Biochemist: The target is an acyl carrier protein from Methylobacter: MTPQAEHHLTRDHIFTVMQAQLKKLADSYETIPEEIHWSDSIMTDLGFDSITVVELCCAVEEALQIKELPLNQWLNEQSEKDGERYTIASFVDLVLSANAPH

The starting antibody Fv, numbered sequentially along each chain, is: VH: EVQLVESGGGLVQPGGSLRLSCAASGFTFSKRNMNWVRQAPGKGLEWVSYISSSGSSTYYADSVKGRFTISRDNAKNSLYLQMNSLRAEDTAVYYCARFGGNPRNKDGGYHWGQGTLVTVSS VL: DIQLTQSPSSLSASVGDRVTITCQASQDIAIVLNWYQQKPGKAPKLLIYDASTLQTGVPSRFSGSGSGTDFTFTISSLQPEDIATYYCQQLMSVLEITFGGGTKVEIK

Predicted complex (target, then binder):
């Protein structure tokens, strides 16, 4: 895959899309952090359940025009970690790795 | 206080049509994805349909695909289910439901309406 | 389409008994599984989300465990008010939700 193709899916672009989608979801929850950071856990810091993570994943797929992120694999891998789990950074890495050149 | 109030249920003959409504209040309806779930008398819960907050994405259970249409009017805080070509097995209580979010928040979690009964009988 | 198989379909137990209900998914759903309690004439009530996390206000005698395809719901000491039907729920495949067939719990 050429460098130009990778520029459509950058870490910063994916992060920006995720912030937009998270802010849409967070509007009705009243416990929105003032800032959404790379290190925030979607589940423990932002307080969303796994079904809402699935909804977020679908919203991100639609916004980035990508398909079938391996969400179940990511959820399983994150559930096995000690320490930081389900971080925004790790989800961004999921998006990048799933759309890496083949 | 979050409220979901279903209406439009009733008795209908096989092959007929019915439109269910769900009036939402106590939360920002236009920002939440919504679902219909049904339960036949004495039976289990069956998911029927989903619609995204904008209405751009919809999904249906195989048992209703092609016959039922979910829609929403965000200006009216209302969710709809158009049910066509009704069959006896569609007889159920139909629930409007909001799933997911932050279930630890007072008003941010899961919510179910009280349901509306649809009876499909000759 | 993800099928959830709940076992048993019904059970009868005494007050104070440990009650165990299982839910098996036809595909890997990670931790994307909830448990509901439903009493007659009422809408379902969420007890457990993300396979094992207790909803606020739910008594600690309720618990859930498992991931992937095999999940367990436990009432450590059955109480009279726990007479209900219990359902597992998943939402993993393309925002499609499925429920288990339910487990009716009765007191002997």
């Amino acid at each position: 895959m050429t460098p130009q193709a990778e520029h459509h899916l950058t870490r910063d672009h994916i992060f920006t899309v995720m912030q937009a989608q998270l802010k849409k979801l967070a509007d009705s929850y009243e416990t929105i952090p003032e800032e959404i950071h790379w290190s925030d856990s979607i589940m423990t810091d932002l307080g969303f359940d796994s079904i809402t993570v699935v909804e977020l994943c679908c919203a991100v797929e639609e916004a980035l025009q990508i398909k079938e992120l391996p969400l179940n694999q990511w959820l399983n891998e994150q559930s096995e970690k000690d320490g930081e789990r389900y971080t925004i950074a790790s989800f961004v890495d999921l998006v990048l790795s799933a759309n890496a050149p083949h | 206080e979050v409220q979901l109030v279903e209406s439009g249920g009733g008795l209908v003959q096989p092959g007929g049509s019915l439109r269910l409504s769900c009036a939402a209040s106590g939360f920002t309806f236009s920002k939440r994805n919504m679902n219909w779930v049904r339960q036949a008398p004495g039976k289990g819960l069956e998911w029927v349909s989903y619609i995204s907050s904008s209405g751009s994405s919809t999904y249906y259970a195989d048992s209703v695909k092609g016959r039922f249409t979910i829609s929403r009017d965000n200006a009216k805080n209302s969710l709809y289910l158009q049910m066509n070509s009704l069959r006896a097995e569609d007889t159920a209580v139909y629930y409007c439901a909001r799933f997911g979010g932050n279930p630890r928040n007072k008003d941010g979690g899961y919510h179910w309406g009280q349901g509306t009964l649809v009876t499909v009988s000759s | 389409d993800i099928q959830l198989t709940q076992s048993p379909s019904s059970l009868s137990a005494s007050v104070g008994d440990r009650v165990t209900i299982t839910c098996q998914a036809s595909q890997d759903i990670a931790i994307v599984l909830n448990w509901y309690q439903q009493k007659p004439g009422k809408a379902p009530k969420l007890l457990i989300y993300d396979a094992s996390t207790l909803q606020t206000g739910v008594p600690s005698r309720f618990s859930g465990s498992g991931s992937g395809t095999d999940f367990t719901f436990t009432i450590s000491s059955l109480q009279p008010e726990d007479i209900a039907t219990y359902y597992c729920q998943q939402l993993m495949s393309v925002l499609e939700i499925t429920f288990g067939g339910g487990t009716k719990v009765e007191i002997k």

Structural biologist: Every structure here, and every verdict on whether binding rises, falls or holds, is computed rather than measured.

Biochemist: Is heavy-chain S54→D/P103→G with light-chain V94→R harmful or helpful?

Structural biologist: Helpful, the prediction says, so it becomes the reference, the design we build on and compare against. Light-chain R94 reaches target C58, where valine had no stable contact. Heavy-chain G103 gives up proline's contact with target D49, and heavy-chain position 54 has no lasting partner before or after. No single replacement can take the credit.

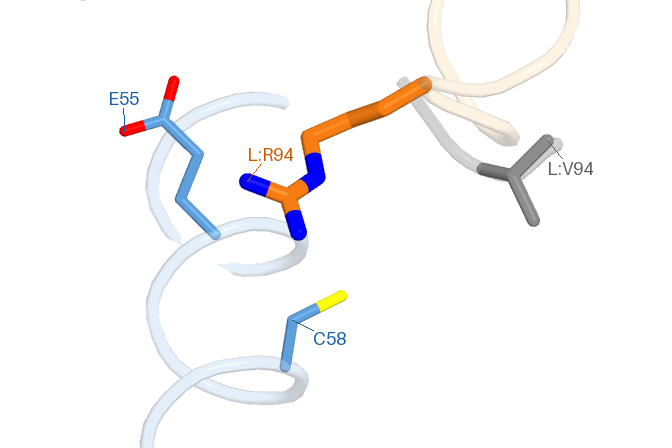
Light-chain V94→R near target E55 and C58, with the old binder overlaid on the new pose, the old side chain gray, the new orange and target residues blue. In every panel, a dashed line is a polar contact in that particular model; some don't hold up in repeat predictions, and the text doesn't count them.

Biochemist: Is heavy-chain K31→D/R32→K/N102→A predicted to improve on the reference?

Structural biologist: No, it is roughly equal, so the reference stays. Heavy-chain position 31 loses its salt bridge to target D27, but heavy-chain K32 now lies against that aspartate. Heavy-chain position 102 trades a hydrogen bond to target G47 for one from its own backbone to target D49. These exchanges may cancel.

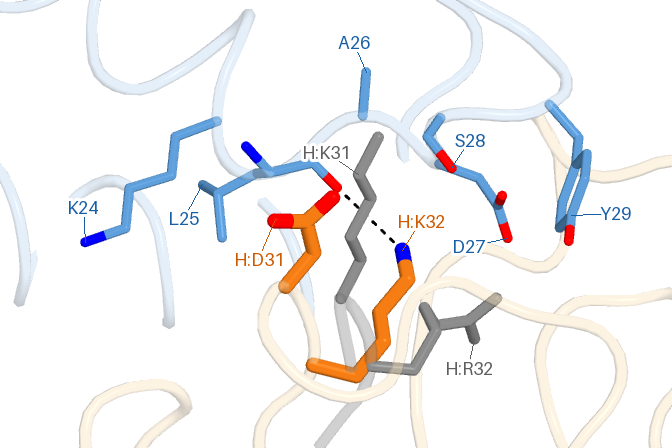
Heavy-chain K31→D/R32→K beside target K24 through Y29.

Biochemist: How does heavy-chain N33→R/R104→L with light-chain V32→L alter the interaction?

Structural biologist: The predicted interaction is diminished. Heavy-chain R33 turns a hydrogen bond with target E55 into a salt bridge, but heavy-chain L104 cannot keep arginine's bond to the target T44 backbone. Light-chain L32 exchanges target V54 for L75. The pose shifts, and heavy-chain Y110 loses its hydrogen bond to target D49, so the losses may outweigh the new charge pair.

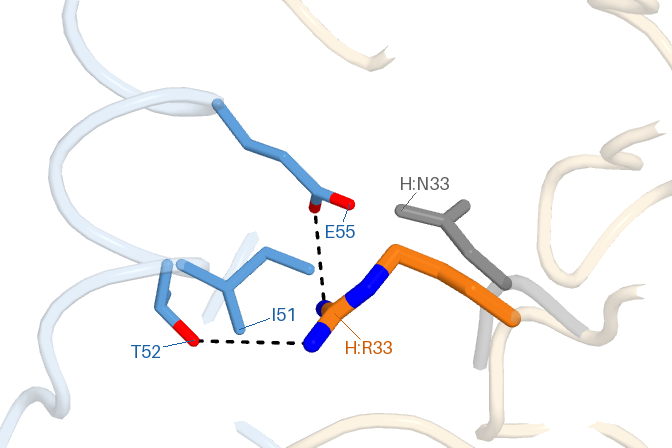
Heavy-chain N33→R beside target I51, T52 and E55.

Biochemist: In which direction does heavy-chain G100→R/Y110→F with light-chain R94→N push binding?

Structural biologist: Downward, as modelled. Heavy-chain F110 lacks the hydroxyl that bonded to target D49, and heavy-chain G101 loses its bond there too. Heavy-chain R100 only grazes target T52, while light-chain N94 lets go of target C58. Depriving that aspartate of hydrogen-bond donors is a plausible cost.

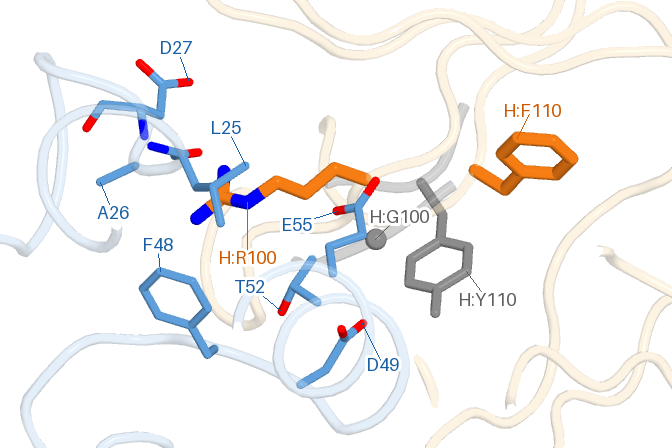
Heavy-chain G100→R/Y110→F near target F48, D49 and T52.

Biochemist: Rate heavy-chain R104→Y with light-chain V32→I as positive, negative or null for affinity.

Structural biologist: Strongly negative, by prediction. Heavy-chain Y104 loses the bond to target T44 and merely brushes target T31. Light-chain I32 keeps target S50 but swaps target V54 for L75. These modest changes don't explain so large a drop.

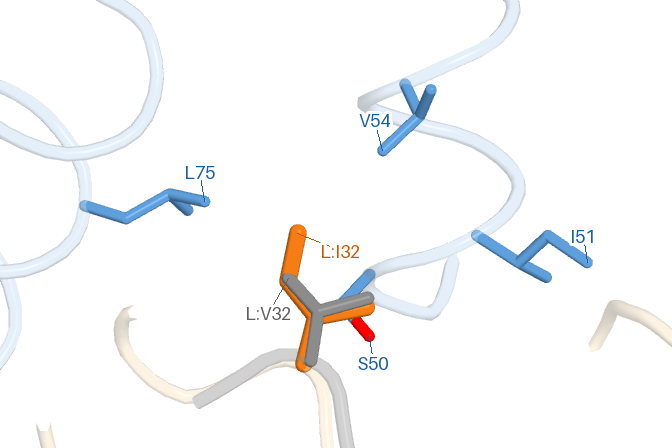
Light-chain V32→I among target S50, I51, V54 and L75.

Biochemist: Does heavy-chain Y110→F with light-chain D50→Y/R94→H harm or help?

Structural biologist: It is expected to harm binding badly. In the reference, these positions hydrogen-bond to target D49, hydrogen-bond to target S50 and touch target C58, respectively. The variant cannot be placed reliably on the target, so its contacts are unknown.

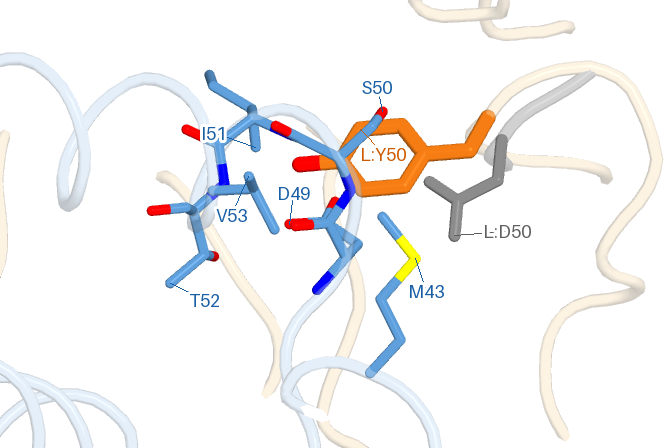
Light-chain D50→Y, overlaid on the reference pose, near target M43, D49 and S50.

Biochemist: Would heavy-chain K106→Y with light-chain A30→D be an improvement?

Structural biologist: No, a large predicted step backward. Light-chain A30 rests against target N72 and L75, whereas aspartate only skims target S79 and Y86. A charge may be unwelcome beside that leucine. Heavy-chain position 106 makes only glancing contact either way, though it could share the blame.

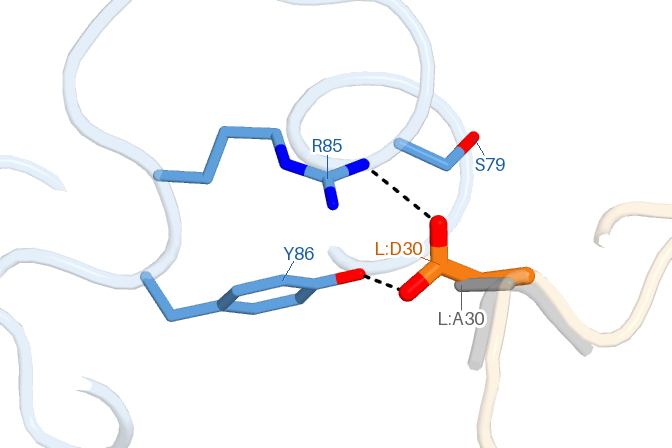
Light-chain A30→D near target S79, R85 and Y86, with the old binder overlaid on the new pose.

Biochemist: Tell me what heavy-chain F99→Y/G100→R/N105→F does to the interaction.

Structural biologist: It weakens the computed interaction. Heavy-chain Y99 gains a hydrogen bond to target D49, but heavy-chain G101 and Y110 lose theirs. Heavy-chain F105 drops the bond to the target Y29 backbone, and heavy-chain R100 hardly engages. Both rounds with that arginine lose the neighbouring glycine's bond, suggesting that bulk disturbs this loop.

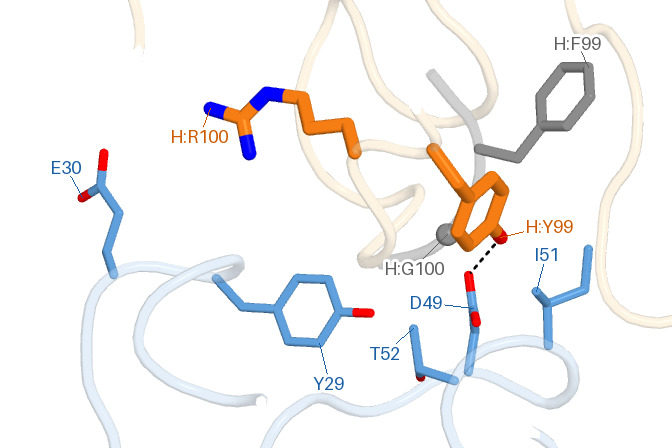
Heavy-chain F99→Y/G100→R near target Y29, D49, I51 and T52.

Biochemist: Which way does heavy-chain R104→L with light-chain I31→S/D50→T move binding?

Structural biologist: Down, in the prediction. Light-chain T50 removes a negative charge near target D49, but also loses aspartate's hydrogen bonds to target S50, which may matter more. Heavy-chain L104 trades the bond to target T44 for contact with target G47. Light-chain position 31 remains marginal.

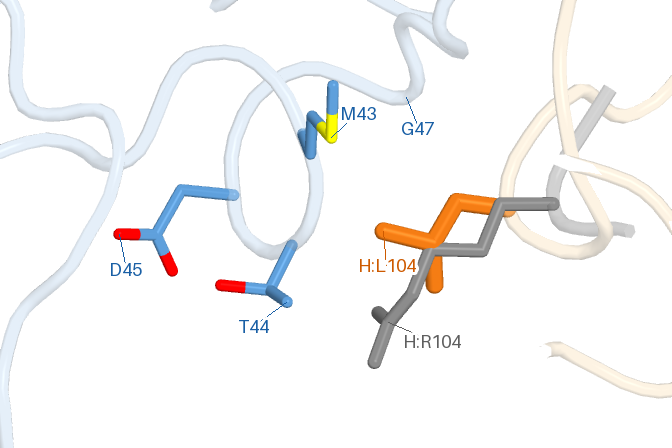
Heavy-chain R104→L near target M43, T44, D45 and G47.

Biochemist: Is heavy-chain K31→P with light-chain D50→G/L91→P positive, negative or null for affinity?

Structural biologist: Predicted to be strongly negative. The replacements remove side chains that engaged target D27, S50 and I51, respectively. Proline and glycine might also alter the loops' shapes, but there is no trustworthy pose to check.

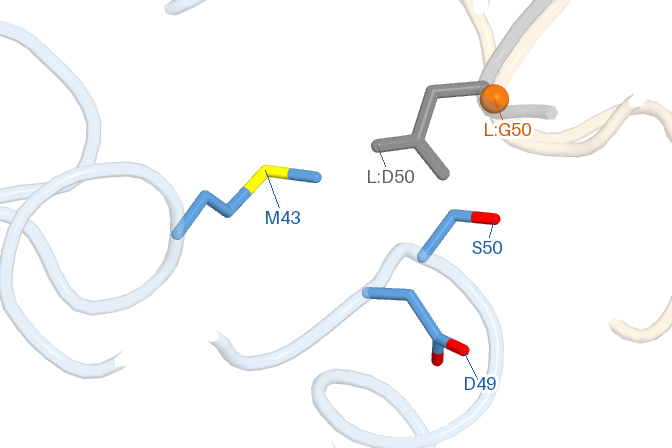
Light-chain D50→G beside target M43, D49 and S50.

Biochemist: Is heavy-chain K31→N with light-chain I31→F harmful or helpful?

Structural biologist: Helpful, as computed, and this becomes the reference. Where isoleucine only grazed the surface, light-chain F31 settles against target M43, S50, L75, S79 and Y86. Its ring plausibly fills this partly hydrophobic patch better. Heavy-chain N31 may contribute too, exchanging the salt bridge with target D27 for a bond to the target K24 backbone.

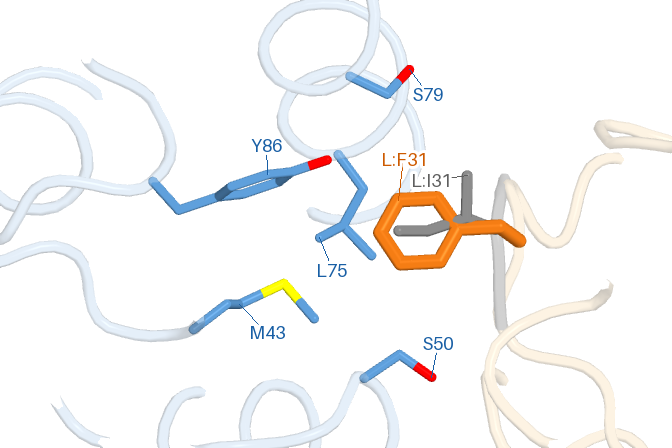
Light-chain I31→F among target M43, S50, L75, S79 and Y86.

Biochemist: Is heavy-chain R32→K/S57→G with light-chain D50→E expected to beat the reference?

Structural biologist: No, they are about level, so it isn't kept. Light-chain E50 retains the bond to the target S50 backbone, though not to its side chain. Heavy-chain K32 gains a bond to the target S28 backbone, while heavy-chain G57 loses serine's bond to target E62.

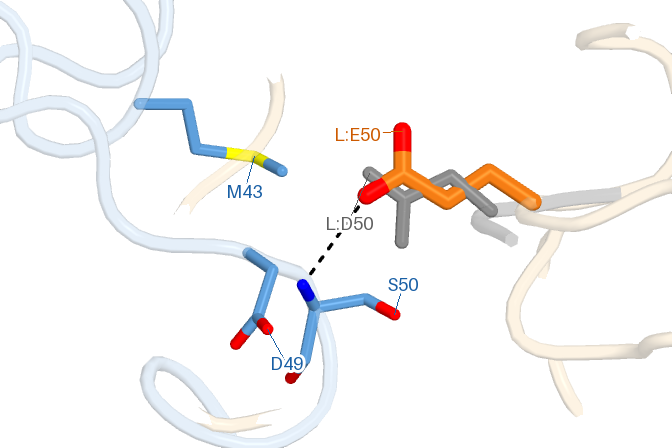
Light-chain D50→E beside target M43, D49 and S50.

Biochemist: How does heavy-chain S30→E/G108→K with light-chain M92→S change the interaction?

Structural biologist: The modelled interaction is enhanced, making this the reference. Unlike glycine, heavy-chain K108 bonds to the target G47 backbone and lies against target D49, where positive charge should suit. Heavy-chain R98 gains a salt bridge to target D27. Light-chain S92 surrenders methionine's contacts with target L71, N72 and L75, and heavy-chain position 30 stays unengaged. Their separate contributions are unresolved.

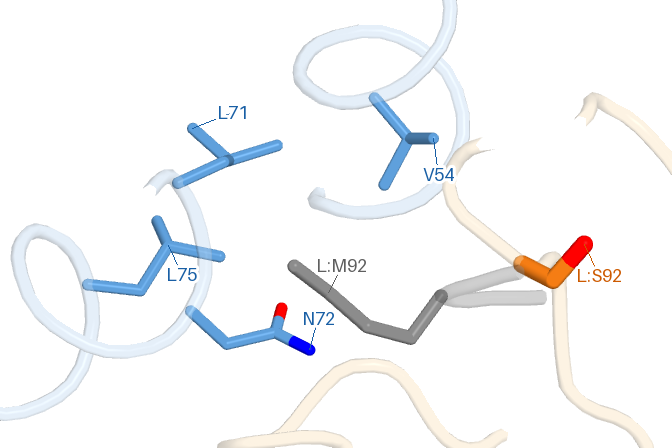
Light-chain M92→S near target V54, L71, N72 and L75.

Biochemist: Where does heavy-chain E30→I/N102→S with light-chain A30→I send binding?

Structural biologist: Sharply downward, by prediction. Heavy-chain N102 hydrogen-bonds to target D27, T31 and L46, while the shorter serine bonds only to the first. Light-chain I30 loses alanine's contacts with target N72 and L75, perhaps through excess bulk. Heavy-chain position 30 still has no stable partner.

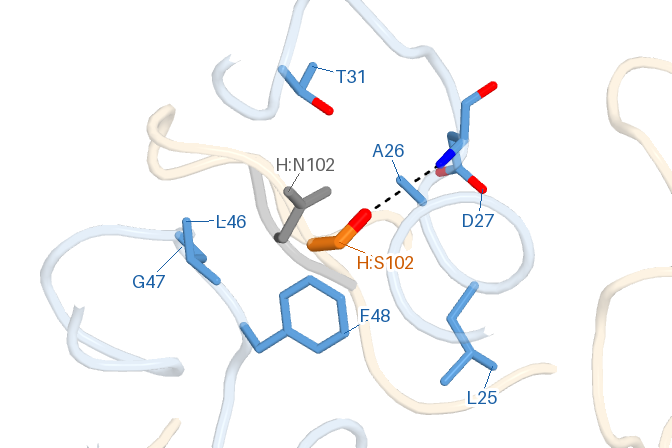
Heavy-chain N102→S among target D27, T31, L46 and F48.

Biochemist: How would you rate heavy-chain G101→D with light-chain F31→L/L91→I for affinity?

Structural biologist: Most likely null, as predicted, so the reference stands. Heavy-chain D101 keeps the backbone bonds to target D49 and T52 despite bringing like charges together. Light-chain L31 covers less than phenylalanine but retains target S50 and L75, and light-chain I91 still meets target I51 and V54.

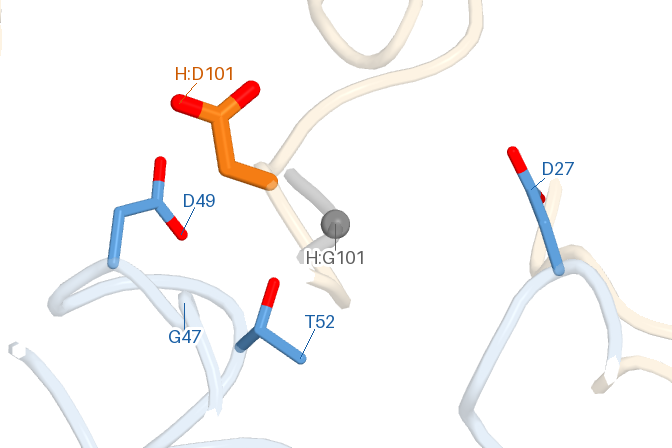
Heavy-chain G101→D near target D27, G47, D49 and T52.

Biochemist: Which design is best overall?

Structural biologist: The one from round thirteen, predicted to bind far better than the start. It carries heavy-chain S30→E/K31→N/S54→D/P103→G/G108→K and light-chain I31→F/M92→S/V94→R: VH: EVQLVESGGGLVQPGGSLRLSCAASGFTFENRNMNWVRQAPGKGLEWVSYISSDGSSTYYADSVKGRFTISRDNAKNSLYLQMNSLRAEDTAVYYCARFGGNGRNKDKGYHWGQGTLVTVSS VL: DIQLTQSPSSLSASVGDRVTITCQASQDIAFVLNWYQQKPGKAPKLLIYDASTLQTGVPSRFSGSGSGTDFTFTISSLQPEDIATYYCQQLSSRLEITFGGGTKVEIK

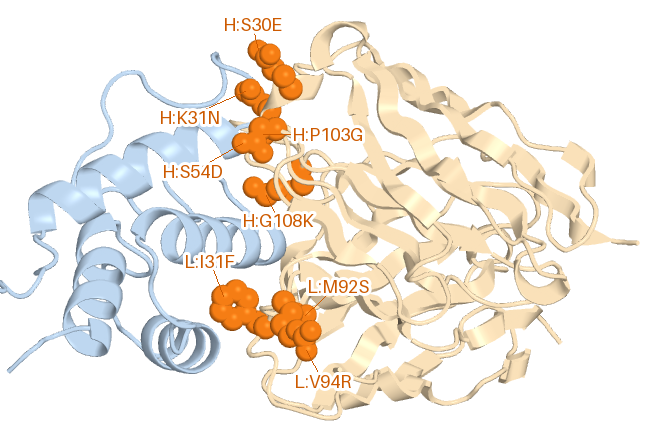
The whole final complex, with the target pale blue, the binder pale orange and side chains that differ from the start as orange spheres.

Biochemist: What does this target want from a binder?

Structural biologist: The predictions favor hydrogen-bond donors around target D49 and its neighbouring backbone: heavy-chain Y110, N102, K108 and the G101 backbone. In the best design, heavy-chain R32 and R98 also pair with target D27, and heavy-chain N33 and Y50 bond to target E55.

On the light chain, they favor an acidic residue at 50 to bond with target S50, a small alanine at 30, phenylalanine or leucine at 31 against target L75, and aliphatic side chains at 32 and 91 against target I51 and V54.

They discourage arginine at heavy-chain 100, losing the heavy-chain Y110 hydroxyl, leucine or tyrosine at heavy-chain 104, and enlarging light-chain A30 or V32. Because replacements always come in groups, each of these preferences is an inference.